The target is a peptidyl-prolyl cis-trans isomerase from the Terrabacteria group.

Target sequence: MIILSIKNLGDITIELDYKNAPNTCANFVDLVNKGFYNGLTFHRIIKGFMIQGGDPEGTGVGGPDYGIKGEFRSNGVKNMLSHQRGVISMARAQDPDSAGSQFFICDKNDEFLDGNYAAFGRVVKGMDVVDQIASMPKGRNDKPLAPIIIEKAVAQNEPEPHPVVIR

Starting minibinder: SDEEYAQKAKDKAIGLKKFLKFLKDDGFINNPKSIEVFKELSKVIAKLLELLEEYAKTKSSEVIEEIEEAWEESKKLVNELHKAM

The two are predicted to dock like this:
């Protein structure tokens, strides 16, 4: 399980789907174990679609200075996890292998993403926290007016990660 | 039921509209083909939302059939959009 503790809001508990996105899960756990997400934000919130975070710069263009292979069908990887409400998936640029650290959580069913984004887990506890984040006041570019901070990310009972990265 | 289908279709159409705005804001719609498909898909989404409003007023099974047709067209256009980007 991955636990994201959101400052002043509570915890989001995520179950990872190694069967559908093994390297994406390994990369996420590796970043969690390194404290990469601690102090980062949800920098874009779109109620009725998703909440997005995990950018060390808080701008939408930051990451860990590497990419990972996009684990989705249009990029040649069999991933059967549908973007239902509560599914966590990797944000990316136009390059299918450009995901690094940025992720999003669906607050509604977003199946139009299926086959083109690497869904890698689901929220099993704390969807109320996800919904609170999605409902926060926002300004231009869907950026929250006040920072929504991942105070701490922890991995519990996850295997030691060995992600394959693209530099 | 028709009511459950219509509610699910409405939620999806709203989400898809927000996804299109997200793609445009992030610069994914940047070549002639993606611009063409984006415009066509935007028209289909507007038609879907219009039909869903009409269904809410009339509860017509004929309107449900029109929603189903427009929804299938939207799925085809979403696939085309992803390929164009």
């Amino acid at each position: 399980m991955i636990i994201l503790s959101i400052k002043n809001l509570g915890d989001i508990t995520i179950e990872l789907d190694y069967k559908n996105a093994p390297n994406t899960c390994a990369n996420f756990v590796d970043l969690v174990n390194k404290g990469f997400y601690n102090g980062l934000t949800f920098h874009r919130i779109i109620k009725g679609f998703m909440i997005q975070g995990g950018d060390p710069e808080g701008t939408g263009v930051g990451g860990p200075d590497y990419g990972i292979k996009g684990e989705f069908r249009s990029n040649g990887v069999k991933n059967m996890l549908s973007h239902q409400r509560g599914v966590i998936s990797m944000a990316r640029a136009q390059d299918p292998d450009s995901a690094g650290s940025q992720f999003f959580i669906c607050d509604k069913n977003d199946e139009f993403l299926d086959g083109n984004y690497a869904a890698f887990g689901r929220v099993v506890k704390g969807m109320d926290v996800v919904d609170q984040i999605a409902s926060m006041p926002k300004g231009r570019n869907d950026k929250p007016l006040a920072p929504i901070i991942i105070e701490k990310a922890v991995a519990q009972n996850e295997p030691e990660p060995h992600p394959v990265v693209i530099r | 039921s028709d009511e459950e289908y219509a509610q699910k279709a409405k939620d999806k159409a709203i989400g898809l509209k927000k996804f299109l705005k997200f793609l445009k804001d992030d610069g994914f719609i940047n070549n002639p083909k993606s611009i063409e498909v984006f415009k066509e898909l935007s028209k289909v989404i507007a038609k879907l939302l219009e039909l869903l409003e009409e269904y809410a007023k009339t509860k017509s099974s004929e309107v449900i059939e029109e929603i189903e047709e427009a929804w299938e067209e939207s799925k085809k256009l979403v696939n085309e959009l992803h390929k164009a980007m």

Every structure and outcome here is a computed view of the interface, not a laboratory measurement.

Binder loop residue F28 rests on the target's A93 and Q94. Does F28V improve binding over the parent, meaning the best design so far?

Prediction: No, binding is on a par, and the parent stays. Valine only grazes the target's R92, A93, Q94 and Y117, while contacts shift along binder helix 1. The ring appears dispensable here.

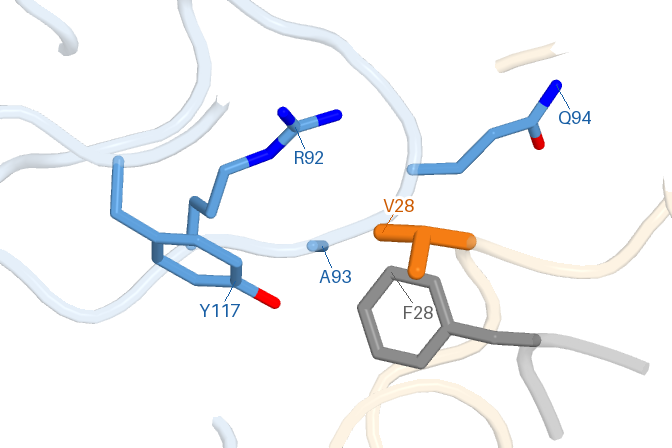
F28V, with the old side chain gray, the new one orange, and target R92, A93, Q94 and Y117 blue. Throughout, dashed lines are the polar contacts of just the one model drawn; the description keeps to bonds found in a majority of the models.

L16, in binder helix 1, lies against the target's F112. Does L16D compromise binding?

Prediction: Yes, severely. Aspartate makes no stable target contact, probably because a charged group that prefers water is a poor partner for an aromatic face.

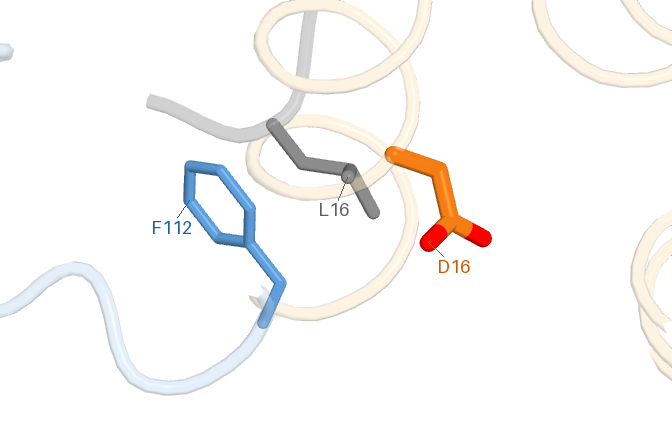
L16D beside target F112.

D26, in helix 1, forms a salt bridge with the target's R44. True or false: the D26Y design and the parent bind about equally?

Prediction: False; the design binds far worse. It has no reliable placement on the target. Losing the charge pair is a plausible cause, as is the added bulk.

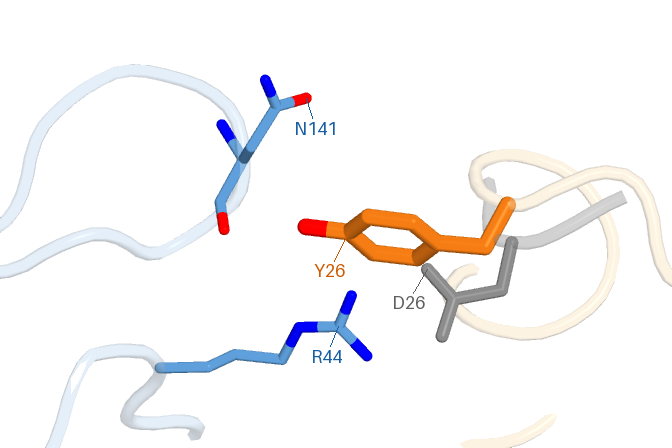
D26Y, overlaid on the parent's pose, with target R44 and N141.

F19, in helix 1, nestles among the target's F49, F112 and L113. How does F19S change affinity?

Prediction: It probably lowers it. Serine still meets target F49 and F112 but misses L113. A small polar side chain likely fills this hydrophobic patch poorly.

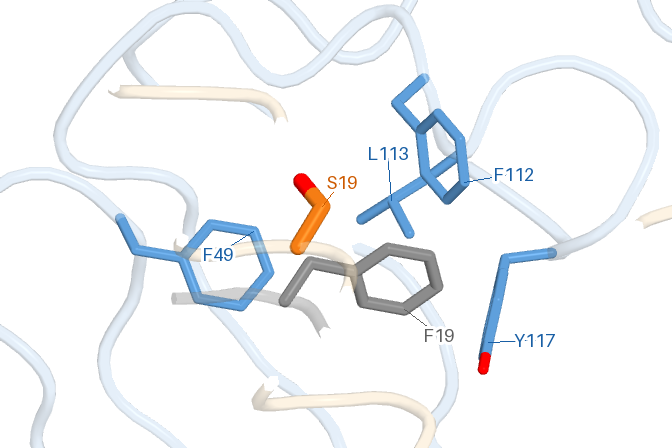
F19S with target F49, F112, L113 and Y117.

D26E lengthens the helix 1 acid that pairs with the target's R44. Does it improve binding?

Prediction: No, binding is about the same, so D26 stays. Glutamate keeps the salt bridge, suggesting that charge matters more here than exact reach.

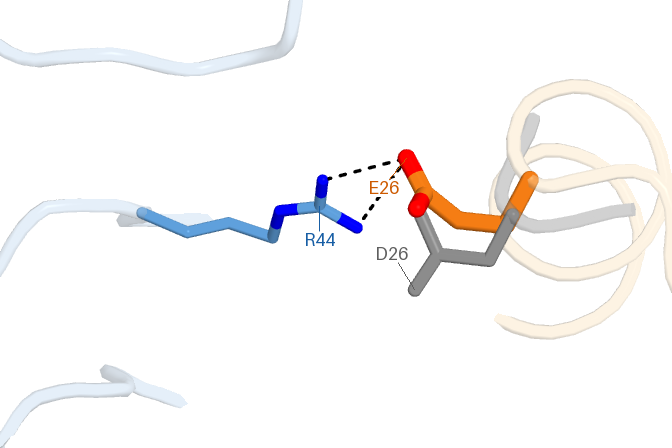
D26E beside target R44.

In helix 1, K12 grazes target E111 and F112, K21 grazes target D142, and L23 grazes target Y117. H82, in helix 3, hydrogen-bonds to the target's F112 backbone and leans on its N116. Do K12H, K21G, L23E and H82F together compromise binding?

Prediction: Yes, severely. No dependable pose emerges. Phenylalanine cannot make histidine's hydrogen bond, and glycine may loosen the helix, but no single edit can be blamed.

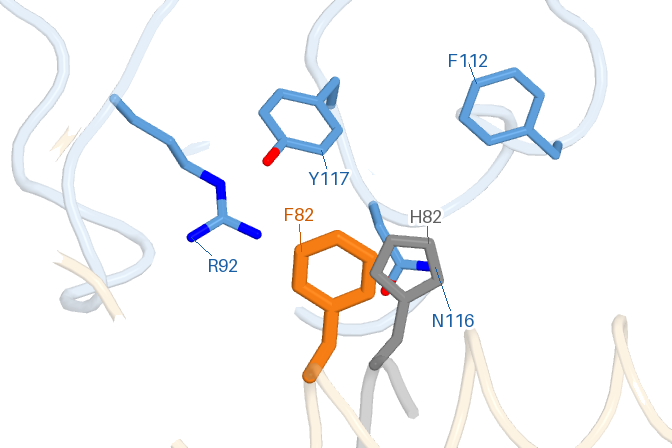
H82F with target R92, F112, N116 and Y117.

Binder K12 skims target E111 and F112, while K18 lies on target I46 and F49 and hydrogen-bonds to the K47 backbone. Binder F22 contacts target R44, F49 and M50, and loop residue N30 hydrogen-bonds to target Q94. True or false: a design with K12R, K18Y, F22E and N30H binds about as well as the parent?

Prediction: False; it binds far worse. Binder R12 pairs with target E111, Y18 keeps the packing without the hydrogen bond, and H30 still bonds to target Q94. Binder E22 takes over target R44 from D26, and F19 loses target F49. The new salt bridges apparently fail to offset the losses, though the edits cannot be separated.

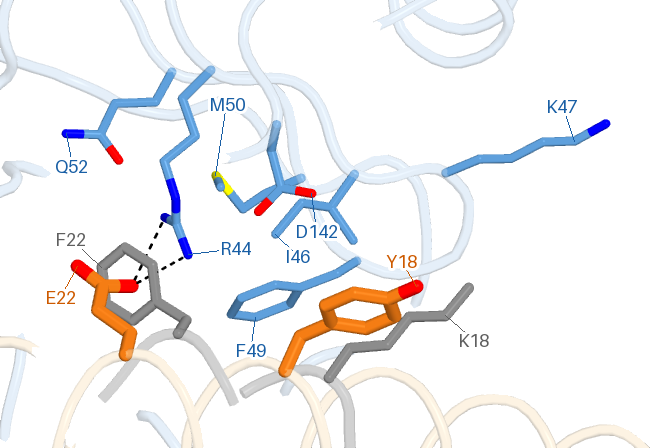
K18Y and F22E with target R44, I46, K47, F49, M50, Q52 and D142.

K18F replaces the helix 1 lysine that lies on target I46 and F49 and bonds to the K47 backbone. How does it change affinity?

Prediction: It probably raises it, and this design becomes the parent. Phenylalanine gives up the hydrogen bond but keeps both hydrophobic partners, which likely suit a ring better than a charged chain.

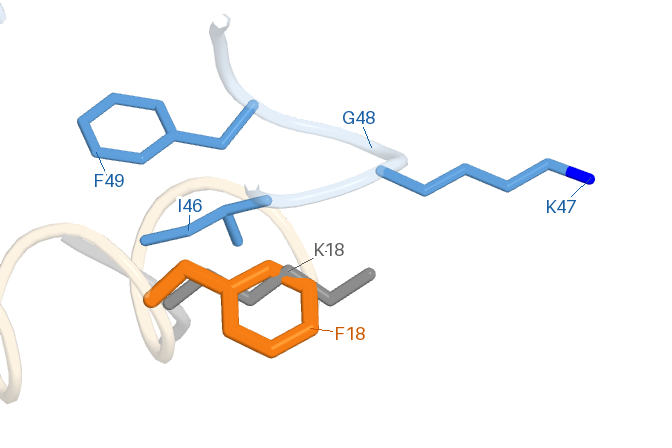
K18F with target I46, K47, G48 and F49.

Along helix 1, K12 brushes target F112, F18 covers target I46 and F49, F19 meets target F49, F112, L113 and Y117, and K21 pairs with target D142. Do K12Y, F18W, F19L and K21Y together improve binding?

Prediction: No, binding declines. Binder Y12 settles on target F112 and W18 keeps the same partners, but L19 loses target F49 and Y117, and Y21 forfeits the salt bridge. Hydrogen bonds from binder N30 and H82 also disappear. Any of these losses could contribute.

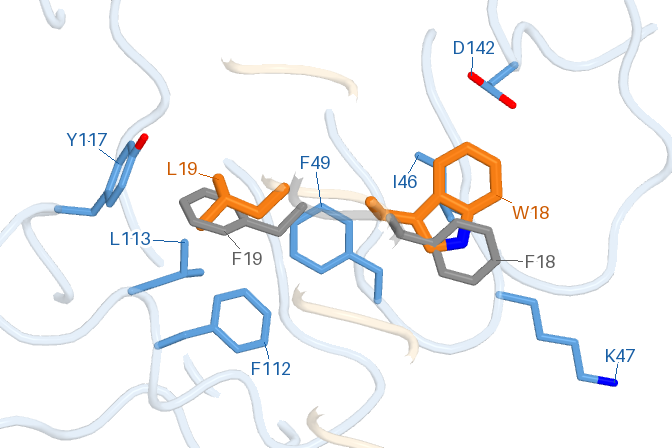
F19L and F18W with target I46, K47, F49, F112, L113, Y117 and D142.

F19L alone replaces the binder ring that meets target F49, F112, L113 and Y117. Does it compromise binding?

Prediction: Yes. Of those partners, leucine retains only F112. Since serine also falls short, the site seems to favor a large aromatic group, with hydrophobicity alone being insufficient.

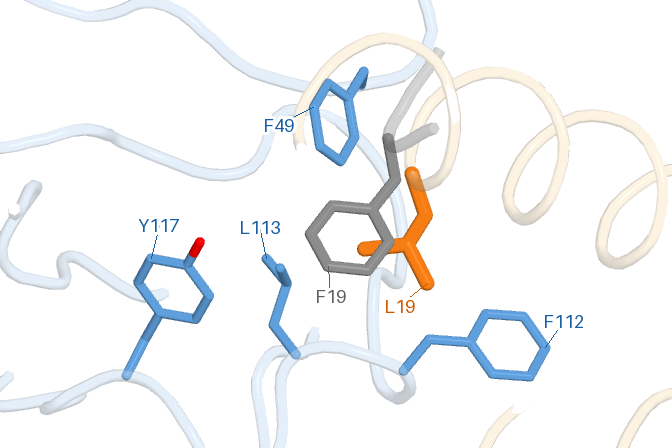
F19L with target F49, F112, L113 and Y117.

F28Y adds a hydroxyl to the binder loop ring resting on target A93 and Q94. True or false: this design and the parent bind about equally?

Prediction: False; the design binds far worse. Tyrosine keeps both partners, so local packing does not explain the drop. Binder N30 loses its hydrogen bond, H82 switches its bond from target F112 to Y117, and binder N79 bonds to target N116, which may reflect an unfavorable shift in seating.

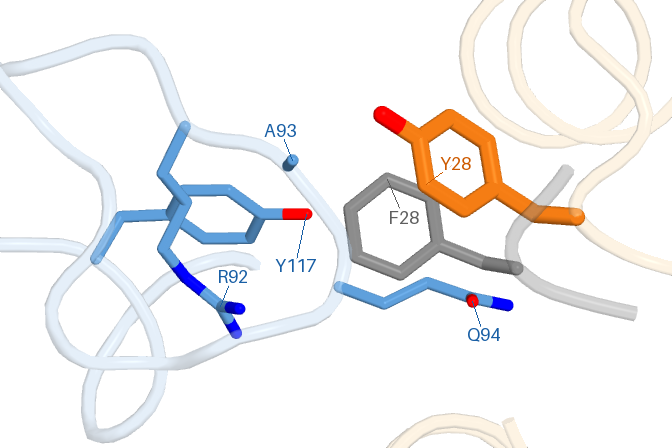
F28Y with target R92, A93, Q94 and Y117.

Binder F22 contacts target R44, F49 and M50, and N30 bonds to target Q94. In helix 3, V78 touches target F112, while H82 engages that residue's backbone and target N116. How do F22W, N30L, V78W and H82I together change affinity?

Prediction: They probably lower it sharply. The binder's position becomes uncertain. The tryptophans may crowd the interface while the other edits remove hydrogen bonds, but their separate effects are unknown.

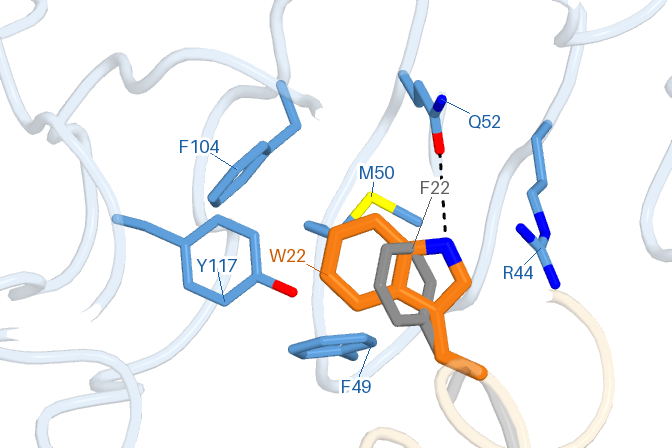
F22W with target R44, F49, M50, Q52, F104 and Y117.

D11, in helix 1, only just reaches the target's K108. Does D11E improve binding?

Prediction: No, binding is on a par, and the parent stays. Glutamate finds no lasting partner, consistent with a position at the edge of the interface.

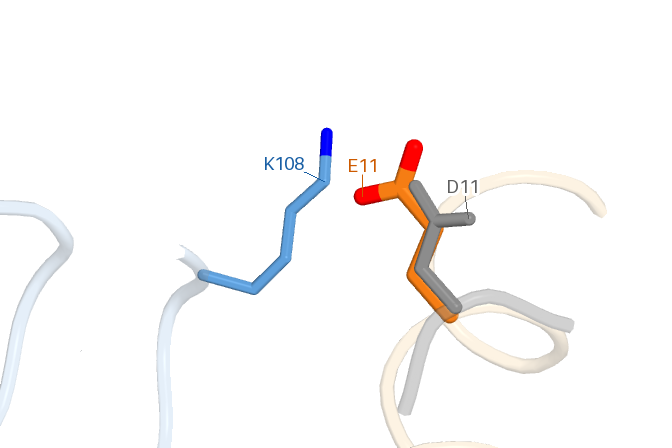
D11E beside target K108.

F22A removes the helix 1 ring that presses against target R44, F49 and M50. Does it compromise binding?

Prediction: No, it is an improvement, and this design becomes the parent. Alanine merely brushes target R44, so the contacts do not explain the gain. Perhaps larger side chains crowd that arginine.

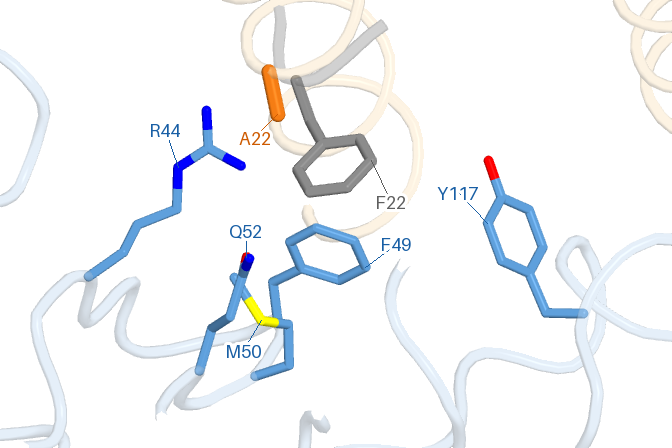
F22A with target R44, F49, M50, Q52 and Y117.

Binder F18 covers the target's I46 and F49. True or false: the F18D design and the parent bind about equally?

Prediction: False; the design binds far worse. Aspartate touches the same residues, but holding a carboxylate against a nonpolar surface probably costs it favorable contact with water.

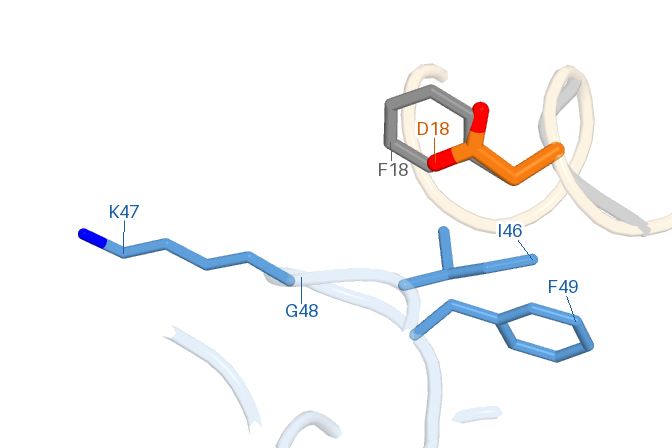
F18D with target I46, K47, G48 and F49.

In helix 1, D11 skims target G48 and K108, G15 skims target G48, F49, D110 and F112, and F18 covers target I46 and F49. Loop residue F28 rests on target A93 and Q94. How do D11E, G15A, F18G and F28M together change affinity?

Prediction: They probably raise it, and all four pass into the new parent. Binder A15 tucks against target F49 and F112, M28 keeps the loop's packing, and E11 and G18 make only glancing contact. Binder K21 gains a salt bridge to target D142. Alanine's methyl may compensate for the ring lost at position 18, but no design isolates it.

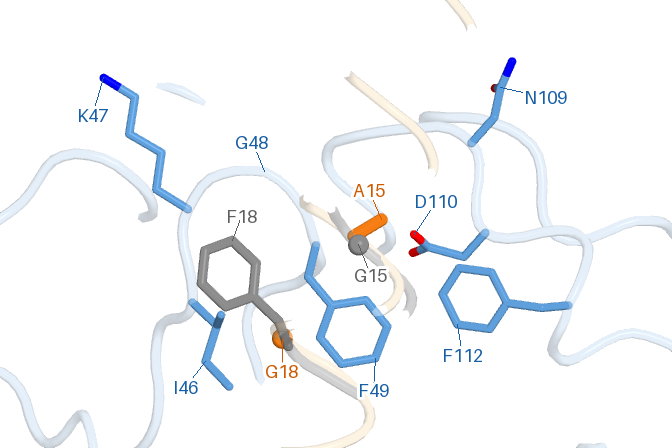
G15A and F18G with target I46, K47, G48, F49, N109, D110 and F112.

Binder G18 grazes target I46 and F49, K21 pairs with target D142, N30 bonds to target Q94, and H82 engages the target's F112 backbone and N116. Do G18I, K21T, N30Y and H82A together improve binding?

Prediction: No, binding declines steeply, and the parent stays. No trustworthy pose emerges. Replacing several polar anchors at once is a plausible cause, though each edit's share is unknown.

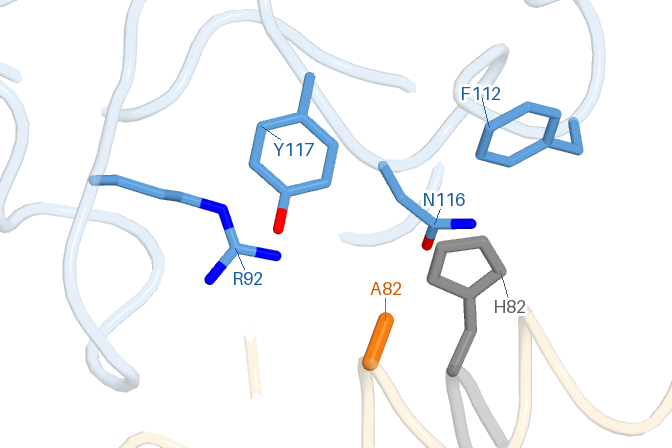
H82A with target R92, F112, N116 and Y117.

The best design overall carries D11E, G15A, K18G, F22A and F28M, and is predicted to bind far better than the start.

Final sequence: SDEEYAQKAKEKAIALKGFLKALKDDGMINNPKSIEVFKELSKVIAKLLELLEEYAKTKSSEVIEEIEEAWEESKKLVNELHKAM

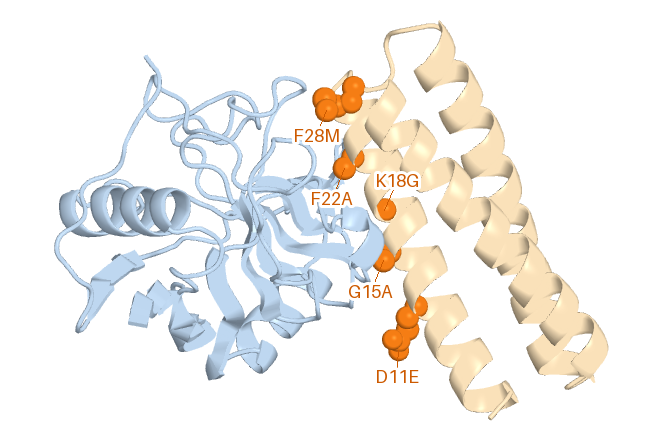
The final complex, with the target pale blue, the binder pale orange, and side chains that differ from the start as orange spheres.

The predictions favor a hydrophobic center of binder A15, L16 and F19 against the target patch formed by F49, F112, L113 and Y117, with phenylalanine preferred over leucine or serine at 19. Position 22 does best small. At 18, phenylalanine beats lysine, and glycine works alongside its accompanying edits. Position 28 accepts phenylalanine, valine or methionine near target A93 and Q94.

Around this center, the favored design has an acid at 26 for target R44, K21 for target D142, N30 for target Q94, and H82 for the target's F112 backbone, although the last three are edited only in combinations. The predictions argue against aspartate at 16 or 18, tyrosine at 26 or 28, and removing several polar contacts together.